Client: A phenylalanine sits among leucines and glutamates on a helical face of my target, ATP synthase subunit delta from Actinomycetota.

The target sequence is: MSAVSTYAEALFGAAREKDELERVLDDLREFCRALRESEELALFFYGEQIPEREKRRAIEALTEGMSPLTTNFLKVLCDNRREEILEDVLRRYEEMVEDHLGRIEVEVVTATELSGEMQERIRERIARVLGGREVILRTSVDPEILGGAVFRFKDRLVDSSIRGRLEGLREAMLERGVV

The starting minibinder is: MSRSGRSMEEAIAEVILFFAAALISMIRAAKERGDDEEASSLIEYMEDLIRNEPRFREAYEALQ

Folding the sequences together gives this model.
Amino acid sequence: MSAVSTYAEALFGAAREKDELERVLDDLREFCRALRESEELALFFYGEQIPEREKRRAIEALTEGMSPLTTNFLKVLCDNRREEILEDVLRRYEEMVEDHLGRIEVEVVTATELSGEMQERIRERIARVLGGREVILRTSVDPEILGGAVFRFKDRLVDSSIRGRLEGLREAMLERGVV
Amino acid sequence: MSRSGRSMEEAIAEVILFFAAALISMIRAAKERGDDEEASSLIEYMEDLIRNEPRFREAYEALQ
């Protein structure tokens, strides 16, 4: 088992036990975003010359208000000098959370804003195609598309037969001129 | 994921201060031990950060 899998599975087990799967996911996304947005912070966090004690102090400051599981996980990574795998661990953890919850995030991109009524109709039809799974619908507007709709979803959560049914829904929406 | 009393940006700024303070302390400790090679290496590293990283430079200057 890879180090990435080892840390992700341990984090998933602990977060599931405390019913904090999504909280820890959101926390780690925020922390990793901070690392990407500040070069000085990244140099500190990933720096091999910085003692673990100083990194732990920094982690406490950066994770104020976050789950103690998030804070402890980041400290363990630094104690074991595994900072470099953080982004990969987050990616694996996210996959495990989404698989466990059985939900699918779908983005619908249209040339003009969808009404709330239309958004709910689309969400319901997608959920029906997916056998009653929870669907998180995101909408966005891109005036550069040619007046149709584009559906985006994570391929590894949707098999090819379900993908075909979703494409049929998209085509039906285009025929009726929904957008 | 509310942050009580301060923003993530404020937390980042605080950590960059920790970064500068830690390097200064490590350099002082290396000099006190007589480890001139470590002290020189850390000084060179810190000088490179001051030269290339504006927020680190600001944090360093604030500690002077």

Consultant: That is target Phe44, and the binder's first helix lies across it. Every structure and effect I describe comes from computational prediction, with nothing measured. Each step makes one or two swaps in the binder and is compared with the incumbent, the best design so far.

Client: Should p.Ile12Phe + p.Glu53Asn be avoided?

Consultant: Yes, predicted binding drops sharply. Binder Ile12 rests against target Leu41, while binder Glu53, in a loop, lies by target Glu39, Glu40 and Leu43. The variant has no reliable placement. The ring may be too bulky, but either swap could be responsible.

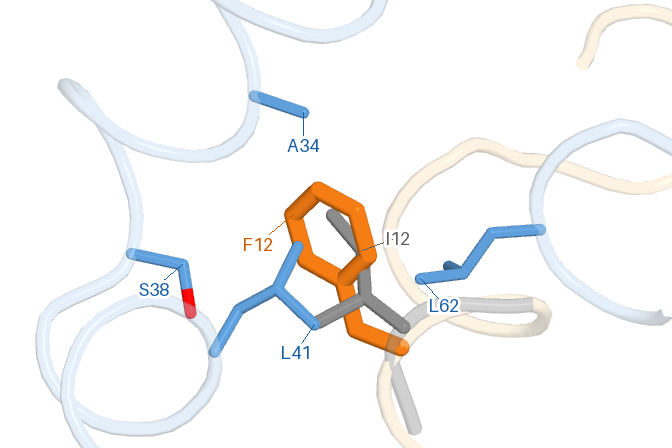
The p.Ile12Phe swap near target Ala34, Ser38, Leu41 and Leu62, with the old side chain gray, the new one orange and target residues blue. Each close-up shows one of several predicted models, with close polar atoms joined by dashes; the discussion ignores those that don't recur across predictions.

Client: Does p.Ser40Arg strengthen the hold on the target?

Consultant: No, predicted binding stays roughly where it is. Neither side chain at this spot in the binder's second helix makes lasting contact with the target. Ser40 stays.

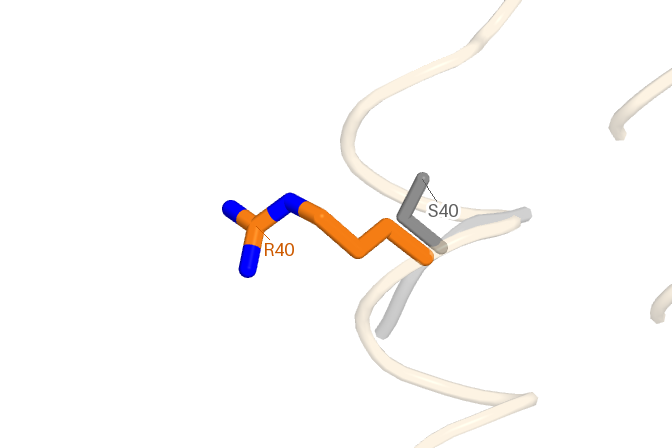
The p.Ser40Arg swap, with no target residue near enough to draw.

Client: Is p.Val15Met bad news for binding?

Consultant: Yes, very bad news in the prediction. Binder Val15, in the first helix, nestles among target Leu41, Phe44, Ala58 and Leu62. With methionine, no dependable complex emerges, suggesting that this hydrophobic hollow cannot take a longer side chain.

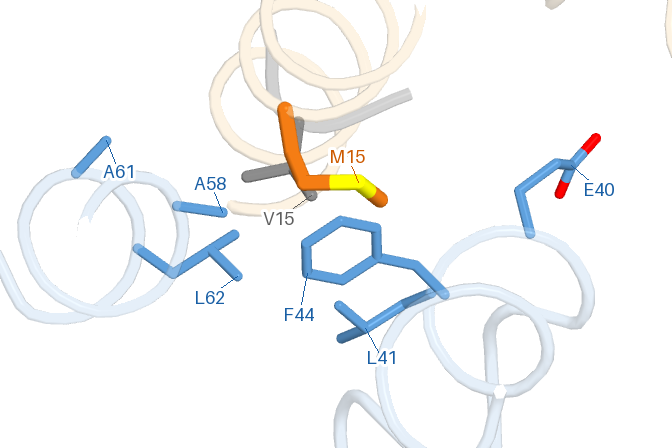
The p.Val15Met swap among target Leu41, Phe44, Ala58 and Leu62.

Client: Would p.Val15Gly + p.Leu49Ile be preferred over the incumbent?

Consultant: No, the incumbent is predicted to bind far better, and the variant's position is uncertain. Glycine would empty that hollow and could loosen the helix. Binder Leu49, in the second helix, only grazes target Leu43, so I suspect the glycine, though the swaps are not separated.

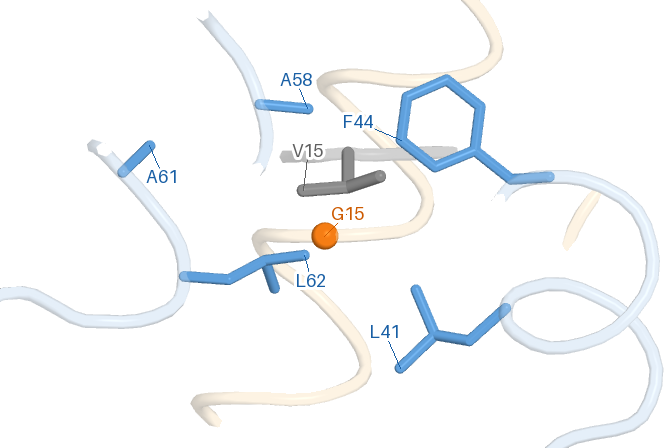
The p.Val15Gly swap among target Leu41, Phe44, Ala58 and Leu62.

Client: Should I avoid p.Asp48Trp?

Consultant: No, it boosts predicted binding and joins the incumbent. Binder Asp48, in the second helix, has no lasting contact, whereas tryptophan brushes target Leu43. Covering a hydrophobic edge or shedding negative charge may help, but so light a touch hardly explains the gain.

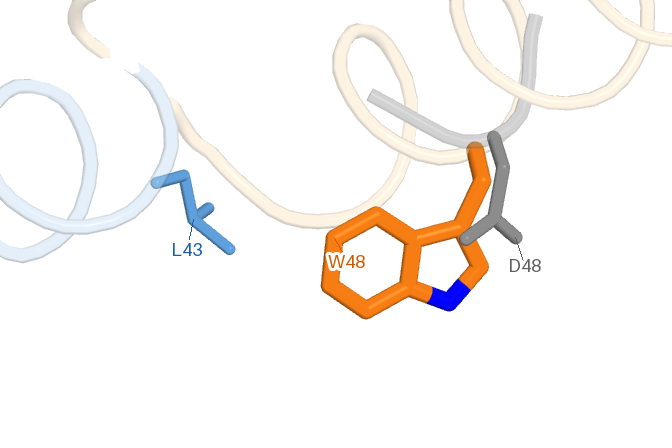
The p.Asp48Trp swap beside target Leu43.

Client: Does p.Phe19Trp tighten the grip?

Consultant: No, modelled binding gets much weaker. Binder Phe19, in the first helix, sits against target Leu43, Phe44 and Ile50. Tryptophan keeps these and adds target Glu40, but binder Val15 loses target Leu41. The bigger ring probably disturbs the neighboring fit.

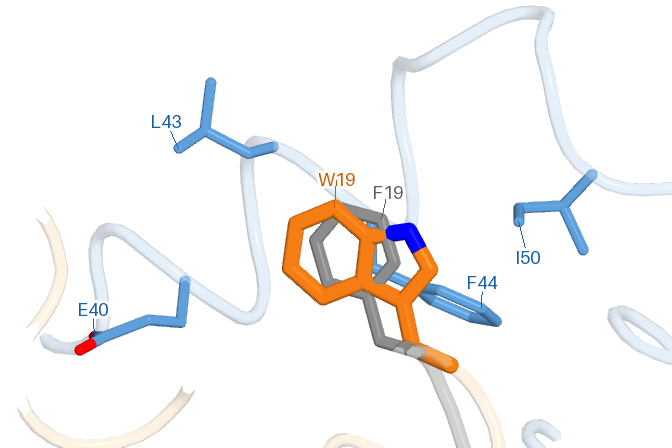
The p.Phe19Trp swap beside target Glu40, Leu43, Phe44 and Ile50.

Client: Is p.Met26Leu bad news?

Consultant: No, neither good nor bad as predicted. Both side chains lean on target Pro51 from the binder's first helix, so either hydrophobic shape seems adequate. Met26 remains.

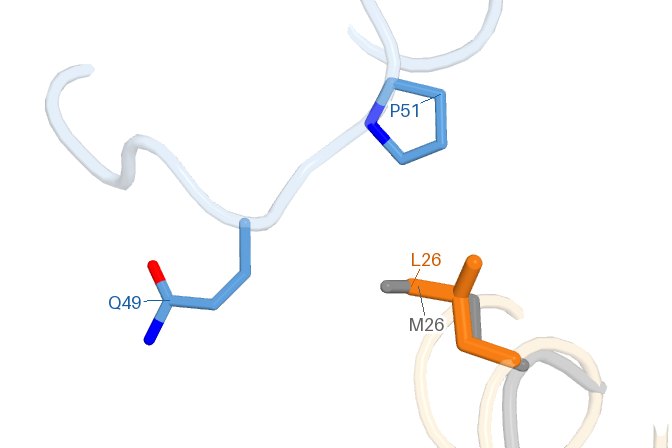
The p.Met26Leu swap near target Gln49 and Pro51.

Client: Would p.Ile12His + p.Phe19Tyr engage the target better than the incumbent?

Consultant: No, the incumbent is expected to bind far better. The variant cannot be placed reliably. Both swaps bring polar groups to hydrophobic contacts, histidine by target Leu41 and a hydroxyl by target Leu43, Phe44 and Ile50. Either could be costly.

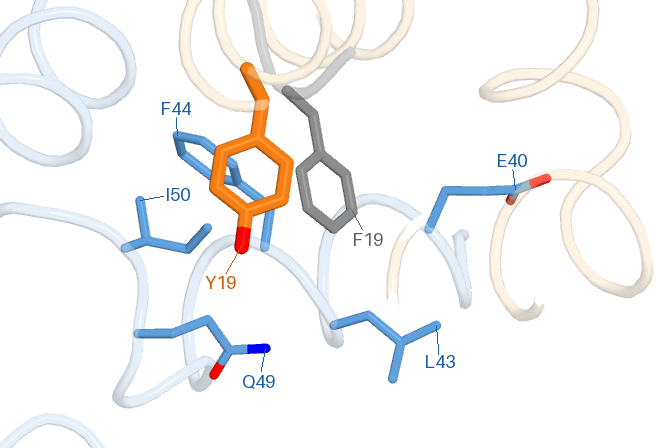
The p.Phe19Tyr swap, laid onto the earlier design's pose, near target Leu43, Phe44 and Ile50.

Client: Is p.Ala11Gly one to avoid?

Consultant: Yes, predicted binding drops. Binder Ala11 sets its methyl against target Leu62, while glycine only skims target Ala61 and Leu62. Lost packing and a more flexible first helix are both plausible causes.

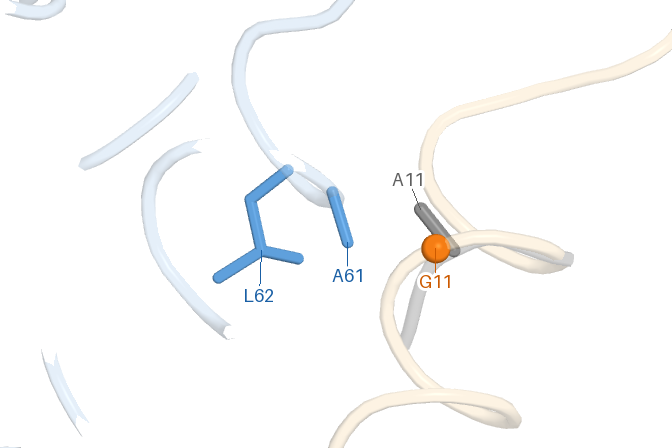
The p.Ala11Gly swap beside target Ala61 and Leu62.

Client: Does p.Glu53Lys strengthen the hold?

Consultant: Yes, it strengthens predicted binding, and the incumbent takes it alongside Trp48. Binder Glu53 puts negative charge near target Glu39 and Glu40. Lysine forms a salt bridge with Glu39 and still lies against target Glu40 and Leu43, apparently turning repulsion into attraction.

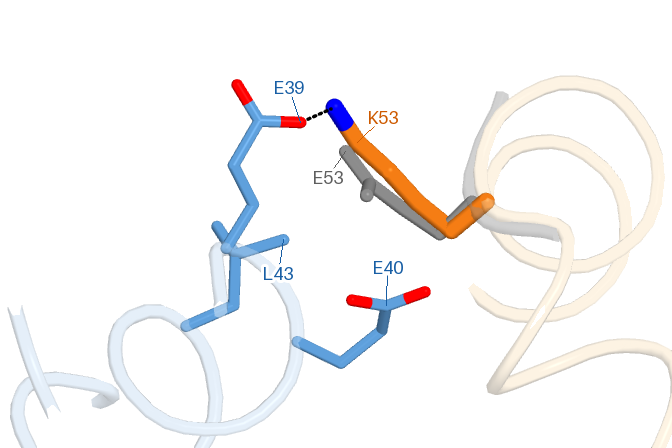
The p.Glu53Lys swap near target Glu39, Glu40 and Leu43.

Client: Is p.Glu9Lys + p.Phe18Met bad news?

Consultant: No, the prediction is good news, and both first-helix swaps enter the incumbent. Binder position 9 has no persistent contact either way, and Met18 meets target Arg57 and Ala58 just as Phe18 does. The contacts do not explain the gain, and neither swap can take sole credit.

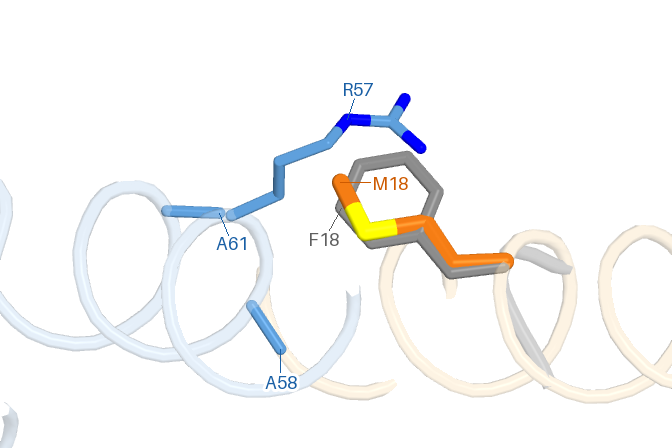
The p.Phe18Met swap near target Arg57, Ala58 and Ala61.

Client: Would p.Ile12Asp be preferred over this incumbent?

Consultant: No, the incumbent binds far better in the prediction. Binder Ile12 now touches target Ala34 as well as Leu41. Aspartate leaves no trustworthy arrangement, probably because burying a charge against these nonpolar residues is expensive.

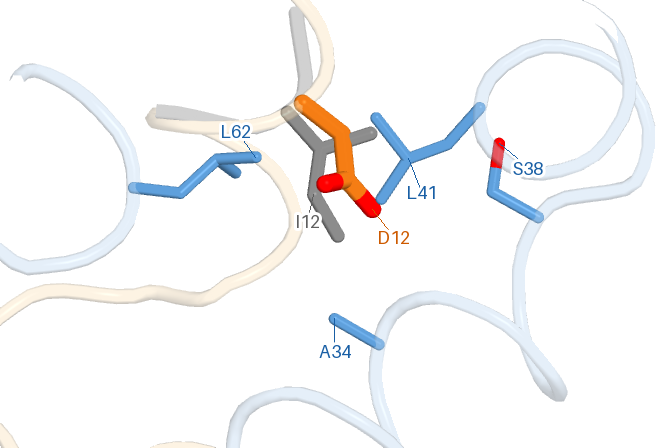
The p.Ile12Asp swap, laid onto the earlier design's pose, near target Ala34, Ser38, Leu41 and Leu62.

Client: Should p.Met8Lys be avoided?

Consultant: Yes, computed binding falls. Binder Met8, early in the first helix, lies along target Glu30 and Ala34. Lysine holds neither, despite the available acid. Binder Ala11 also loses target Leu62, and binder Ile12 loses target Leu41, so methionine seems to seat this end of the helix.

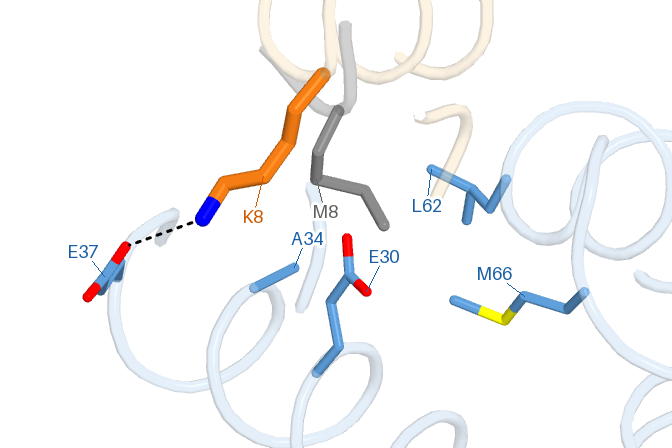
The p.Met8Lys swap near target Glu30, Ala34 and Glu37.

Client: Does p.Met18Asp + p.Tyr45Ser strengthen binding?

Consultant: No, predicted binding gets far weaker. Binder Met18 gives up target Arg57 and Ala58, and aspartate forms no stable salt bridge with the arginine. In the binder's second helix, serine loses Tyr45's faint contact with target Leu43 and Gln49. Lost packing is the likely cause, though its division between the swaps is unknown.

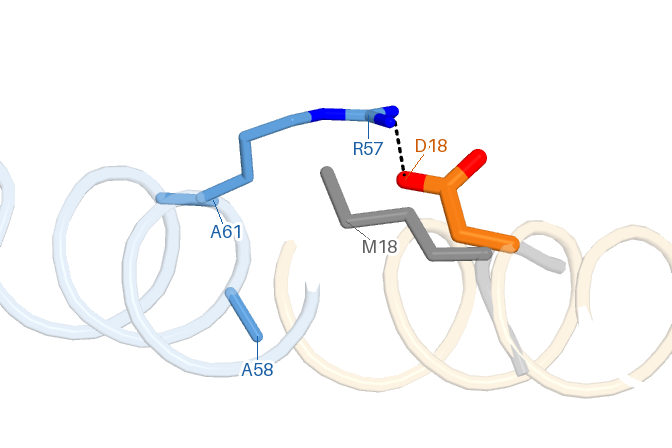
The p.Met18Asp swap near target Arg57, Ala58 and Ala61.

Client: Is p.Arg6Glu + p.Ile12Leu bad news?

Consultant: Yes, the prediction is for weaker binding. The binder's opening loop loses Arg6's salt bridge with target Glu64. Binder Leu12 keeps target Leu41 but trades Ala34 for Ser38. Binder Met8 loses target Ala34, and binder Val15 loses target Leu41. Binder Arg3 gains a hydrogen bond to the backbone of target Leu62 and touches target Glu64, evidently without compensating. Either swap may be to blame.

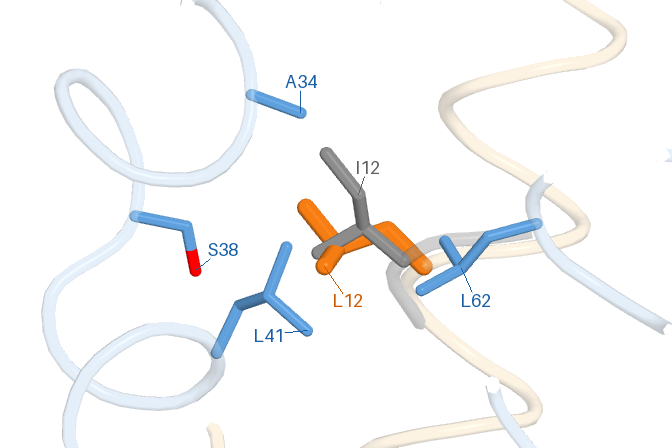
The p.Ile12Leu swap near target Ala34, Ser38, Leu41 and Leu62.

Client: Would p.Arg3Ala be preferred over the incumbent?

Consultant: No, neither is predicted to bind better. Binder Arg3 hydrogen-bonds to the target's backbone in the starting design, but has no lasting contact in the incumbent, and alanine has none either. Arg3 stays, though it looks dispensable.

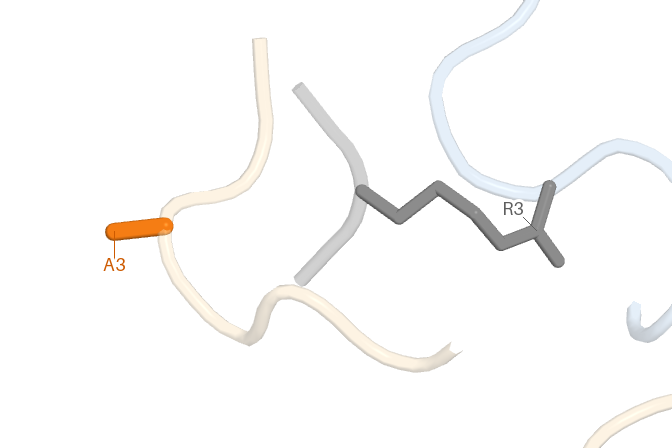
The p.Arg3Ala swap, with the old binder laid onto the new pose and no target residue near enough to draw.

Client: Should I steer clear of p.Arg55Ala?

Consultant: Not necessarily; it is neutral in the prediction. Binder position 55, in the third helix, touches target Glu40 and hydrogen-bonds to it through the binder's backbone, which alanine does equally well. The incumbent keeps Arg55.

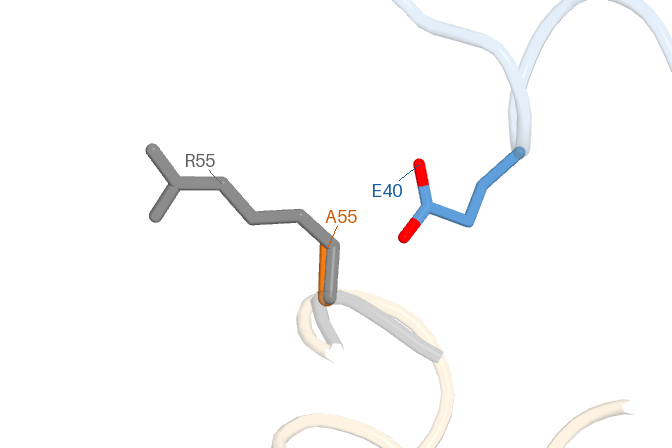
The p.Arg55Ala swap beside target Glu40.

Client: Does p.Met18Ile strengthen the hold?

Consultant: No, expected binding is about unchanged. Isoleucine keeps target Arg57 and exchanges target Ala58 for Phe44, apparently an even trade of hydrophobic contacts. Binder Met18 stays.

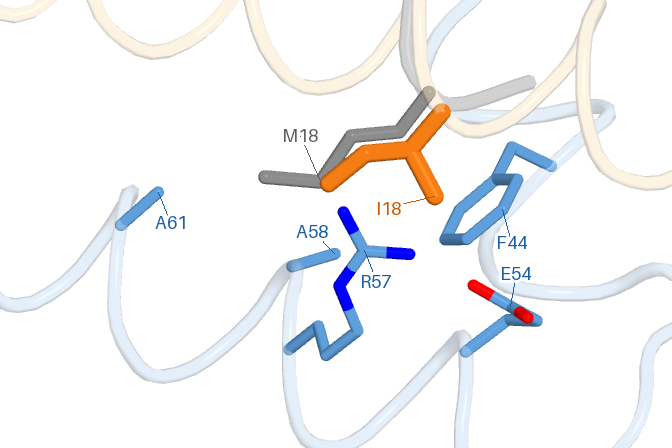
The p.Met18Ile swap near target Phe44, Arg57 and Ala58.

Client: Which design is best overall?

Consultant: The one carrying p.Glu9Lys + p.Phe18Met + p.Asp48Trp + p.Glu53Lys. It is predicted to bind far better than the start, with a confidently modelled interface.

Its sequence is: MSRSGRSMKEAIAEVILMFAAALISMIRAAKERGDDEEASSLIEYMEWLIRNKPRFREAYEALQ

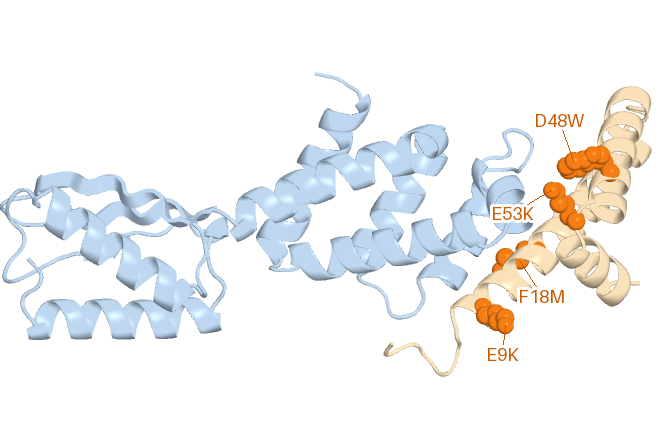
The final complex, with the target pale blue, the binder pale orange and the side chains that differ from the start as orange spheres.

Client: What does this target want from a binder?

Consultant: The predictions favor a closely fitted hydrophobic helix face over target Ala34, Leu41, Leu43, Phe44, Ile50, Ala58 and Leu62. On the binder, that means methionine at 8, alanine at 11, isoleucine at 12, compact valine at 15 and phenylalanine at 19. Methionine or isoleucine suits 18, and methionine or leucine suits 26.

Around that core, they favor lysine at binder position 53 facing target Glu39, tryptophan at 48, and the binder's backbone at 55 bonded to target Glu40. Binder Arg6, opposite target Glu64, is probably worth keeping, though it is never changed alone. The binder's side chains at 3, 40 and 55 seem to matter little.

They disfavor extra bulk at binder positions 15 and 19, glycine at 11, charge at 8 or 12, and an acid at 53 facing the target's glutamates.